# Designing a minibinder for a DUF5348 protein

The target is a DUF5348 domain-containing protein from Bacillales.

Target sequence: MKSLWKDMKYNEDLDCWVVFWGDNTGYKVRCGDWFELHLGDGRKLSCRIELGREWYIIVGRNDTKFYLKPNETYQVDI

Starting binder sequence: QPLADPDSAVALLIEALRIAPANGMTNDQLKAMLRRALAKTTKPDARERIRAVIDVVDDVEVDPNAQ

Predicted complex (target, then binder):
């Protein structure tokens, strides 16, 4: 059974995003990975994470780019 | 409630989606509000964030099984 939403946090030492399953077990997100981004109240977007000069996600039918902020925690389903 | 100007497009989208239902707004009304904000915004990075949010509002899904 998969938990719906997990915290995704930036790890500065590794320069990567890590998704936590609630027991300190973390998945290191790879460039090109797909996940669902939670937007509150059950709203979500499918997205793909990429690394250019900074980390960003590609979202929606027009491949819109959203830059991620390292100090923010995102809720995801990966 | 006034729309905050967050420093990321994700944060702006989350805030817009929080405000819209609280004020009884449809997606079209939300996009119209964002276009008015865009018209008043001159800094290029802020304009890009607003455009990005407008571009994806209709792609937002509702998970019927969300908790």
């Amino acid at each position: 059974m998969k938990s719906l939403w997990k915290d995704m946090k930036y790890n500065e030492d590794l320069d990567c995003w890590v998704v936590f399953w609630g027991d300190n077990t973390g998945y290191k997100v790879r460039c090109g990975d797909w996940f669902e981004l939670h937007l509150g109240d059950g709203r979500k977007l499918s997205c793909r994470i990429e690394l250019g000069r900074e980390w960003y996600i590609i979202v929606g039918r027009n491949d819109t780019k959203f830059y991620l902020k390292p100090n923010e925690t995102y809720q995801v389903d990966i | 409630q006034p729309l905050a100007d967050p420093d990321s497009a994700v944060a702006l989208l989350i805030e817009a989606l929080r405000i819209a239902p609280a004020n009884g707004m449809t997606n079209d009304q939300l996009k119209a509000m964002l276009r008015r904000a865009l018209a008043k915004t001159t800094k290029p990075d802020a304009r890009e964030r607003i455009r990005a949010v407008i571009d994806v509002v209709d792609d937002v899904e509702v998970d019927p099984n969300a908790q």

Every structure and binding effect described here is computed, not measured.

## The helices and their flanking loops

The first variant, with tyrosine in place of the binder's Leu17 and glutamate in place of Val53, scores far below the starting design, which is the reference until a variant surpasses it. Leu17 rests against the target's Leu39 and Arg43, while Val53 grazes its Phe66. The variant cannot be placed reliably, so crowding by the ring and a charge near nonpolar surface are only possible causes.

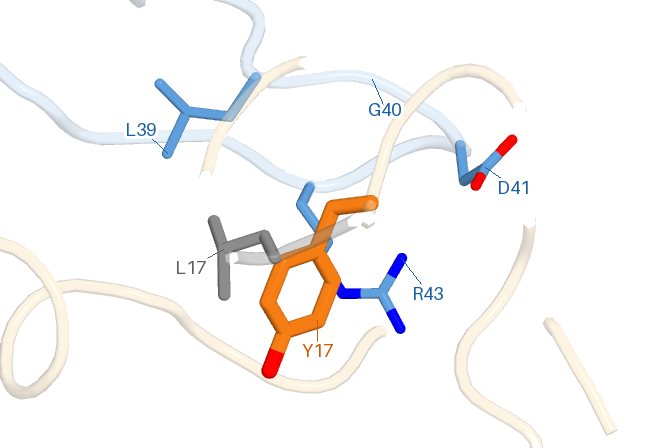
Tyrosine (orange) in place of Leu17 (gray), overlaid on the reference pose near target Leu39, Asp41 and Arg43 (blue). The close-ups each come from a single predicted structure, whose polar contacts are dashed; the text follows the consensus of the predictions, so the two can differ.

Valine in place of Ala11, tyrosine in place of Leu13 and threonine in place of Val53 are together predicted to weaken binding greatly. Leu13, on helix 1, lies against target Leu39 and Phe66, whereas tyrosine only skims Phe66. The binder shifts and its Ser8 and Ala9 lose contacts, suggesting that the ring fits poorly.

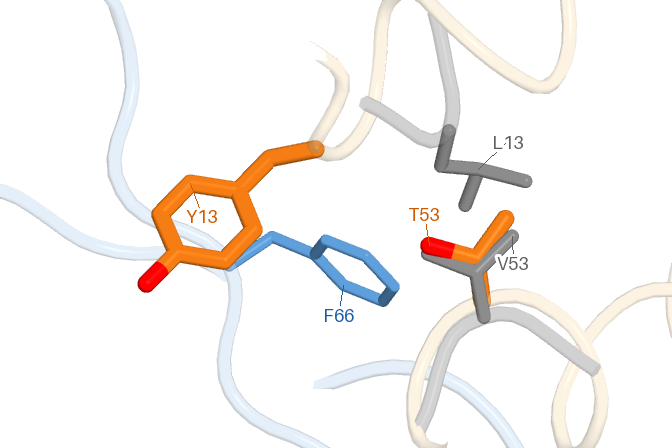
Tyrosine in place of Leu13 and threonine in place of Val53 near target Phe66, with the reference overlaid on the new pose.

Proline in place of Asp59 and lysine in place of Glu61 give a far poorer predicted binder. Asp59, on helix 3, forms a salt bridge with target Arg61, and Glu61 pairs its backbone with target Lys44. No dependable model emerges, but proline removes the charge and may distort the neighbouring backbone.

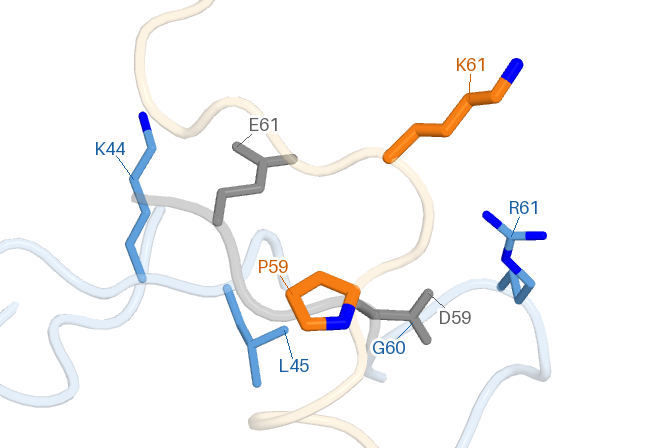
Proline in place of Asp59 and lysine in place of Glu61, overlaid on the reference pose near target Lys44 and Arg61.

A variant with aspartate in place of Ser8, lysine in place of Ile14 and arginine in place of Pro21 scores above the reference and replaces it. Asp8 trades a hydrogen bond to target Glu72 for one to Tyr74, although Glu72's like charge stays close. Lys14 keeps the contact with target Leu39. Salt bridges form from Arg21 to target Asp41 and from the binder's Asp7 to target Lys69. These polar links plausibly help, but no mutation can be credited alone.

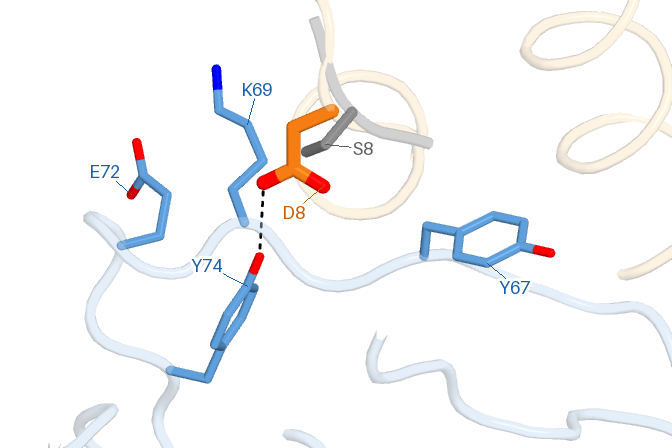
Aspartate in place of Ser8, with target Lys69, Glu72 and Tyr74.

## Helix 1 and the N-terminal loop

Lysine in place of Ala9, arginine in place of Val10 and asparagine in place of Asp55 are predicted to be severely damaging. Arg10 gains a salt bridge to target Glu72 but gives up valine's contacts with Leu37 and Phe66. Lys9 still meets target Phe66, while Asn55 loses the hydrogen bond to target Thr64. The new charge pair apparently cannot offset these losses.

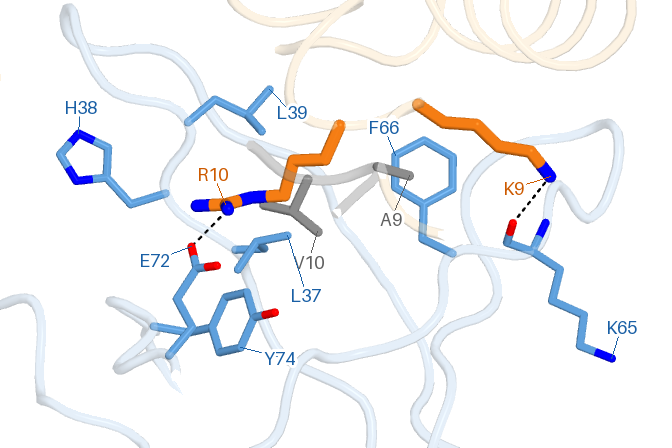
Arginine in place of Val10 and lysine in place of Ala9, near target Leu37, Phe66 and Glu72.

With histidine in place of Val10, lysine in place of Leu17 and tyrosine in place of Asp63, the binder scores far below the reference. Its position is uncertain, so new contacts cannot be read. Making positions 10 and 17 more polar probably suits the target's Leu37 and Leu39 badly.

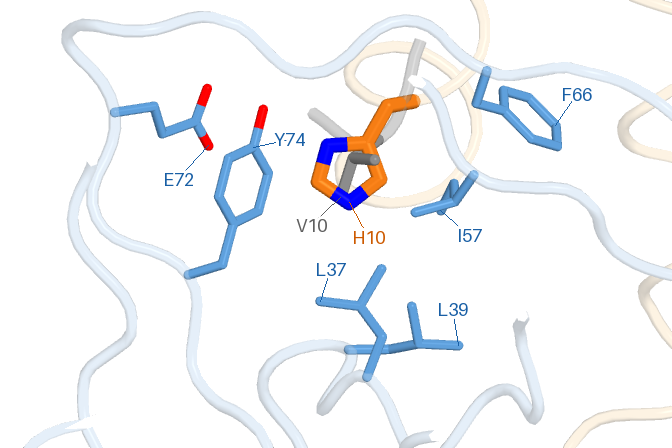
Histidine in place of Val10, near target Leu37, Phe66 and Tyr74.

Phenylalanine in place of Pro6 and threonine in place of Asp7 are predicted to strengthen binding, and both join the reference. The contacts do not explain why. In this loop, Phe6 finds no lasting partner and Thr7 gives up the salt bridge to target Lys69. Nearby, Asp8 settles against target Tyr74 as Val10 leaves target Phe66.

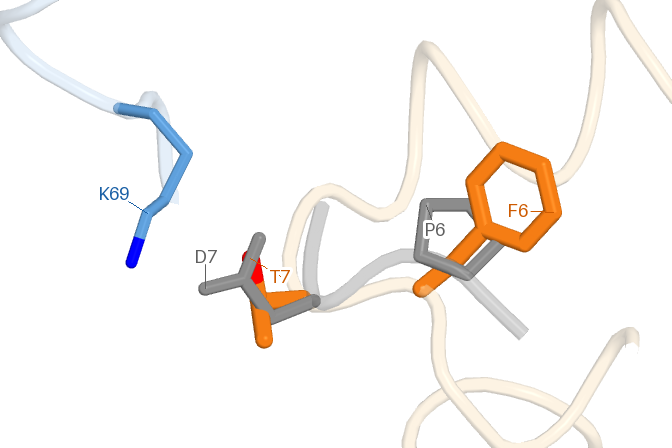
Threonine in place of Asp7 and phenylalanine in place of Pro6, with target Lys69.

Methionine in place of Arg21, glutamine in place of Asn65 and serine in place of Ala66 are predicted to be neutral and are not kept. Met21 touches target Asp41 without a salt bridge, and the binder's tail lets go of target Lys2. Neither lost interaction seems essential.

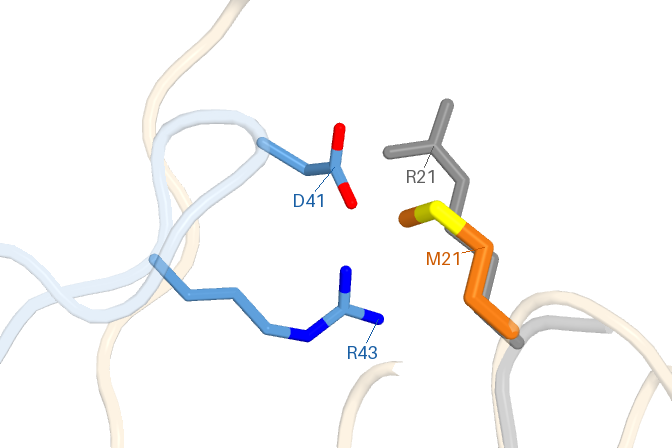
Methionine in place of Arg21, beside target Asp41 and Arg43.

Serine in place of Asp8 with lysine in place of Arg21 scores about level with the reference, which stands. Lysine preserves the salt bridge to target Asp41. Serine loses target Lys69 and Tyr74 but turns a like-charge encounter with Glu72 into a hydrogen bond, perhaps an even exchange.

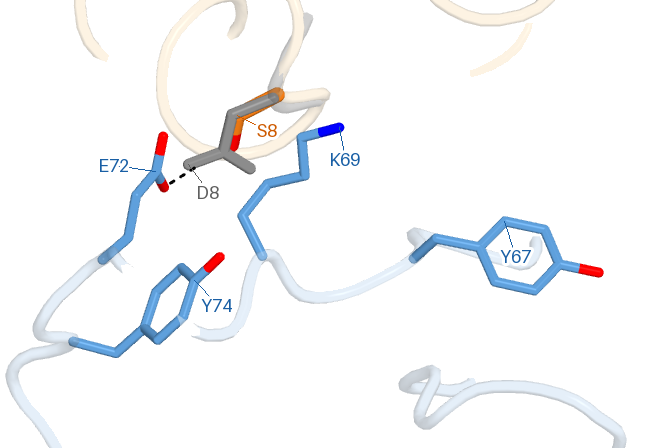
Serine in place of Asp8, with target Lys69, Glu72 and Tyr74.

## The nonpolar centre and the C-terminal loop

Isoleucine in place of Asp8, isoleucine in place of Leu13 and serine in place of Lys14 make a much poorer predicted binder. Ser14 hydrogen-bonds to target Asp41, but Ile8 has no stable partner and Ile13 hardly reaches target Leu39. The binder's Val10 and Leu17 also lose nonpolar contacts, so the likely cost is a badly seated helix 1.

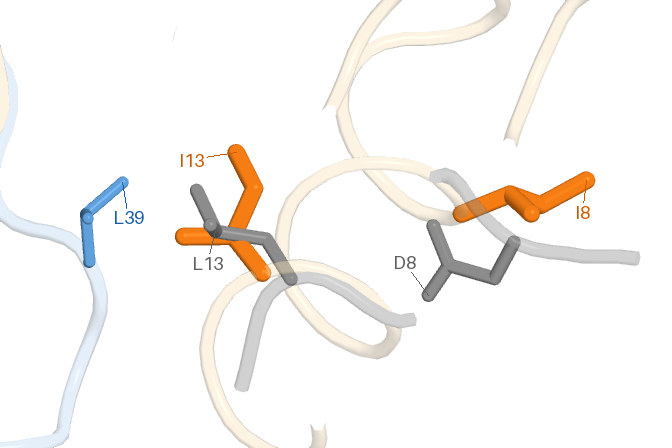
Isoleucine in place of both Asp8 and Leu13, with target Leu39 and the reference overlaid on the new pose.

Tyrosine in place of Val10, glutamate in place of Val60 and serine in place of Ala66 are predicted to be strongly deleterious. Tyr10 retains valine's partners and adds hydrogen bonds to the target backbone. Val60 nestles among target Leu39, Arg43 and Leu45, of which glutamate keeps only Leu45. A carboxylate beside these leucines may be costly, though tyrosine's bulk could contribute.

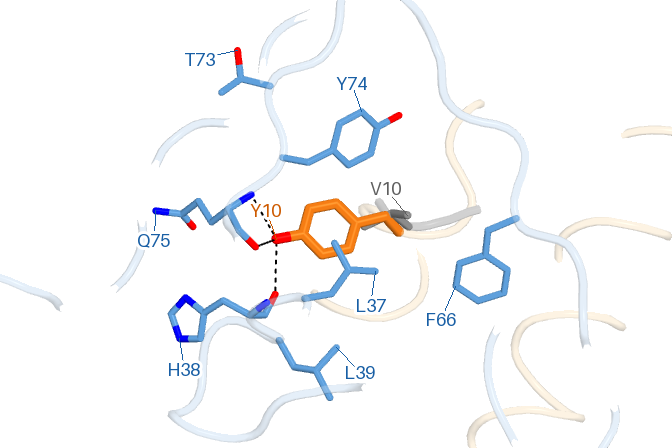
Tyrosine in place of Val10, near target Leu37, His38, Tyr74 and Gln75.

The variant carrying valine in place of Leu13, proline in place of Ala52 and aspartate in place of Glu61 scores far below the reference. Asp61 keeps the backbone bond to target Lys44, but the shorter Val13 loses target Leu39 and Phe66, and the binder moves. Pro52 still meets Phe66, yet may strain helix 3 because it cannot donate a backbone hydrogen bond.

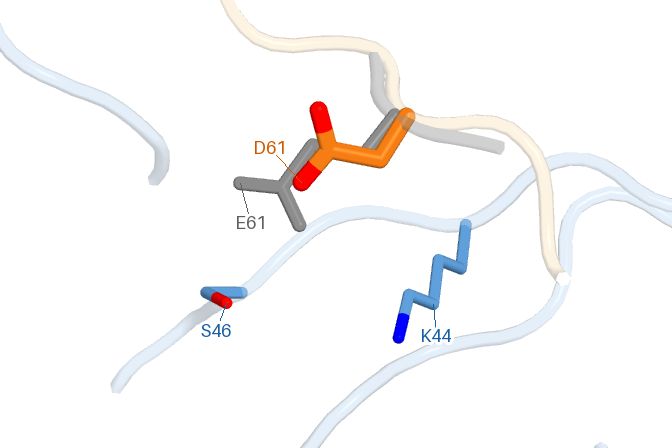
Aspartate in place of Glu61, beside target Lys44 and Ser46.

Valine in place of Ala9, threonine in place of Leu13 and glutamate in place of Asp58 are predicted to weaken binding sharply. Without a trustworthy pose, the cause is conjecture: two β-branched residues may unsettle helix 1 where it covers target Leu39 and Phe66.

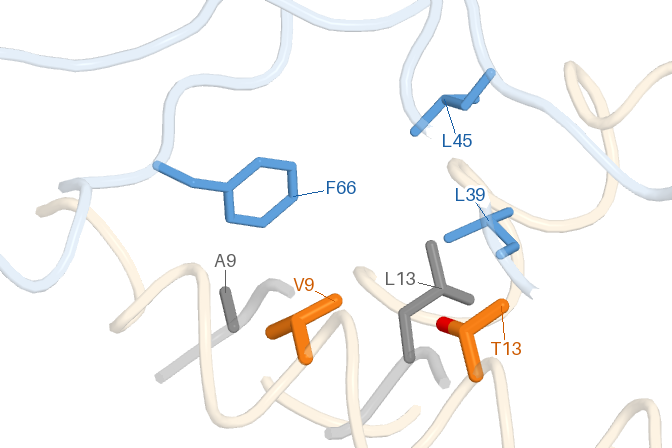
Threonine in place of Leu13 and valine in place of Ala9, near target Leu39 and Phe66.

Serine in place of Asp55, tryptophan in place of Val56 and tyrosine in place of Asp63 yield a far poorer predicted binder. Tyr63 adds hydrogen bonds to target Trp5 and His38, but positions 55 and 56 both lose target Thr64. The binder shifts, possibly to accommodate tryptophan, and Asp8 loses its bond to target Tyr74. Local gains can thus accompany distant losses.

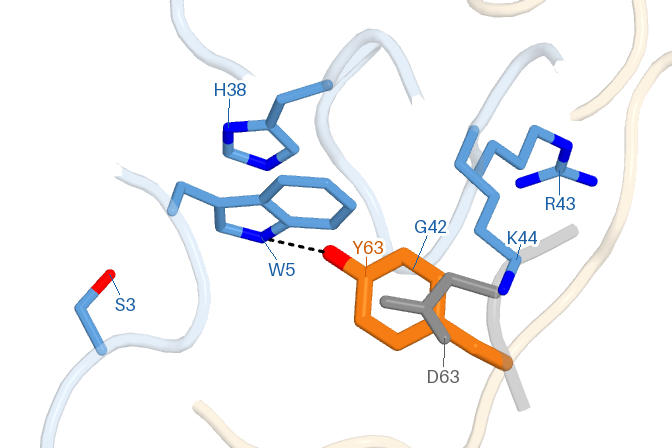
Tyrosine in place of Asp63, near target Trp5, His38 and Lys44.

## The borders of the nonpolar patch

Glycine in place of Ala9 and arginine in place of Leu17 are predicted to be tolerated, without displacing the reference. Arg17 still lies along target Leu39 and forms a salt bridge with Asp41. This may balance its closeness to the positive target Arg43 and the reduced contact of positions 9 and 13 with target Phe66.

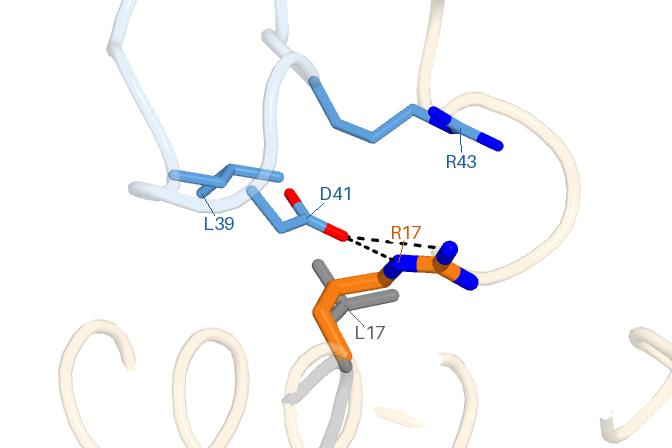
Arginine in place of Leu17, with target Leu39, Asp41 and Arg43.

With tyrosine in place of Thr7 and serine in place of Ala52, the variant scores below the reference. Tyr7 leans on target Lys69, while Asp8 loses its close fit against target Tyr74. Ser52 still touches target Phe66, where a hydroxyl may suit the ring less than alanine's methyl.

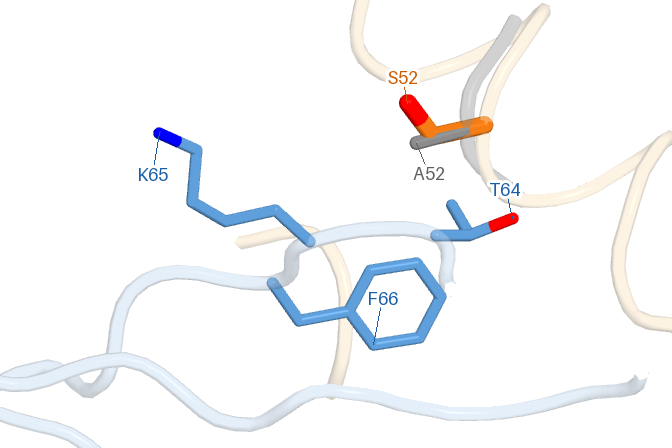
Serine in place of Ala52, beside target Thr64, Lys65 and Phe66.

Threonine in place of Val53 and arginine in place of Glu61 are predicted to be neutral, leaving the reference unchanged. Threonine, like valine, only brushes target Phe66. Arg61 keeps the backbone bond to target Lys44, suggesting that this bond matters more than side-chain charge.

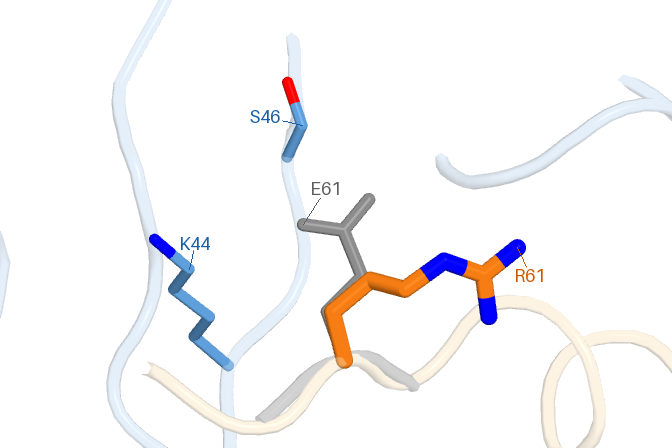
Arginine in place of Glu61, beside target Lys44 and Ser46.

## The whole interface

The best design carries Phe6, Thr7, Asp8, Lys14 and Arg21. It scores far above the start, and its interface is modelled with confidence.

Final binder sequence: QPLADFTDAVALLKEALRIARANGMTNDQLKAMLRRALAKTTKPDARERIRAVIDVVDDVEVDPNAQ

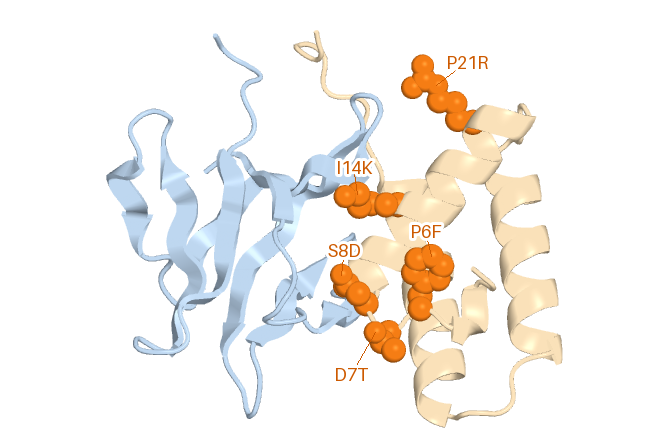
The final complex, with the target pale blue, the binder pale orange and the mutated side chains as orange spheres.

The predictions favor modestly sized aliphatic side chains over the target's nonpolar strands: Val10 against Leu37 and Tyr74, Leu13 against Leu39 and Phe66, Ala52 and Val56 against Phe66, and Val60 against Leu39 and Leu45. Every variant replacing Val10 or Leu13 fares far worse, although each carries other mutations too.

Around this centre, the favored designs keep polar links from the binder's Asp55 to target Asn62 and Thr64, from Asp59 to target Arg61, and from the backbone of residues 61 and 63 to target Lys44 and Gly42. The binder's rim is more permissive, accepting aspartate or serine at position 8 and long side chains at 21. Arginine is tolerated at 17 and 61 in the combinations tried.

The predictions argue against bulky, charged or shortened side chains at the centre, prolines in helix 3, and extra hydrogen bonds gained at the expense of the nonpolar fit.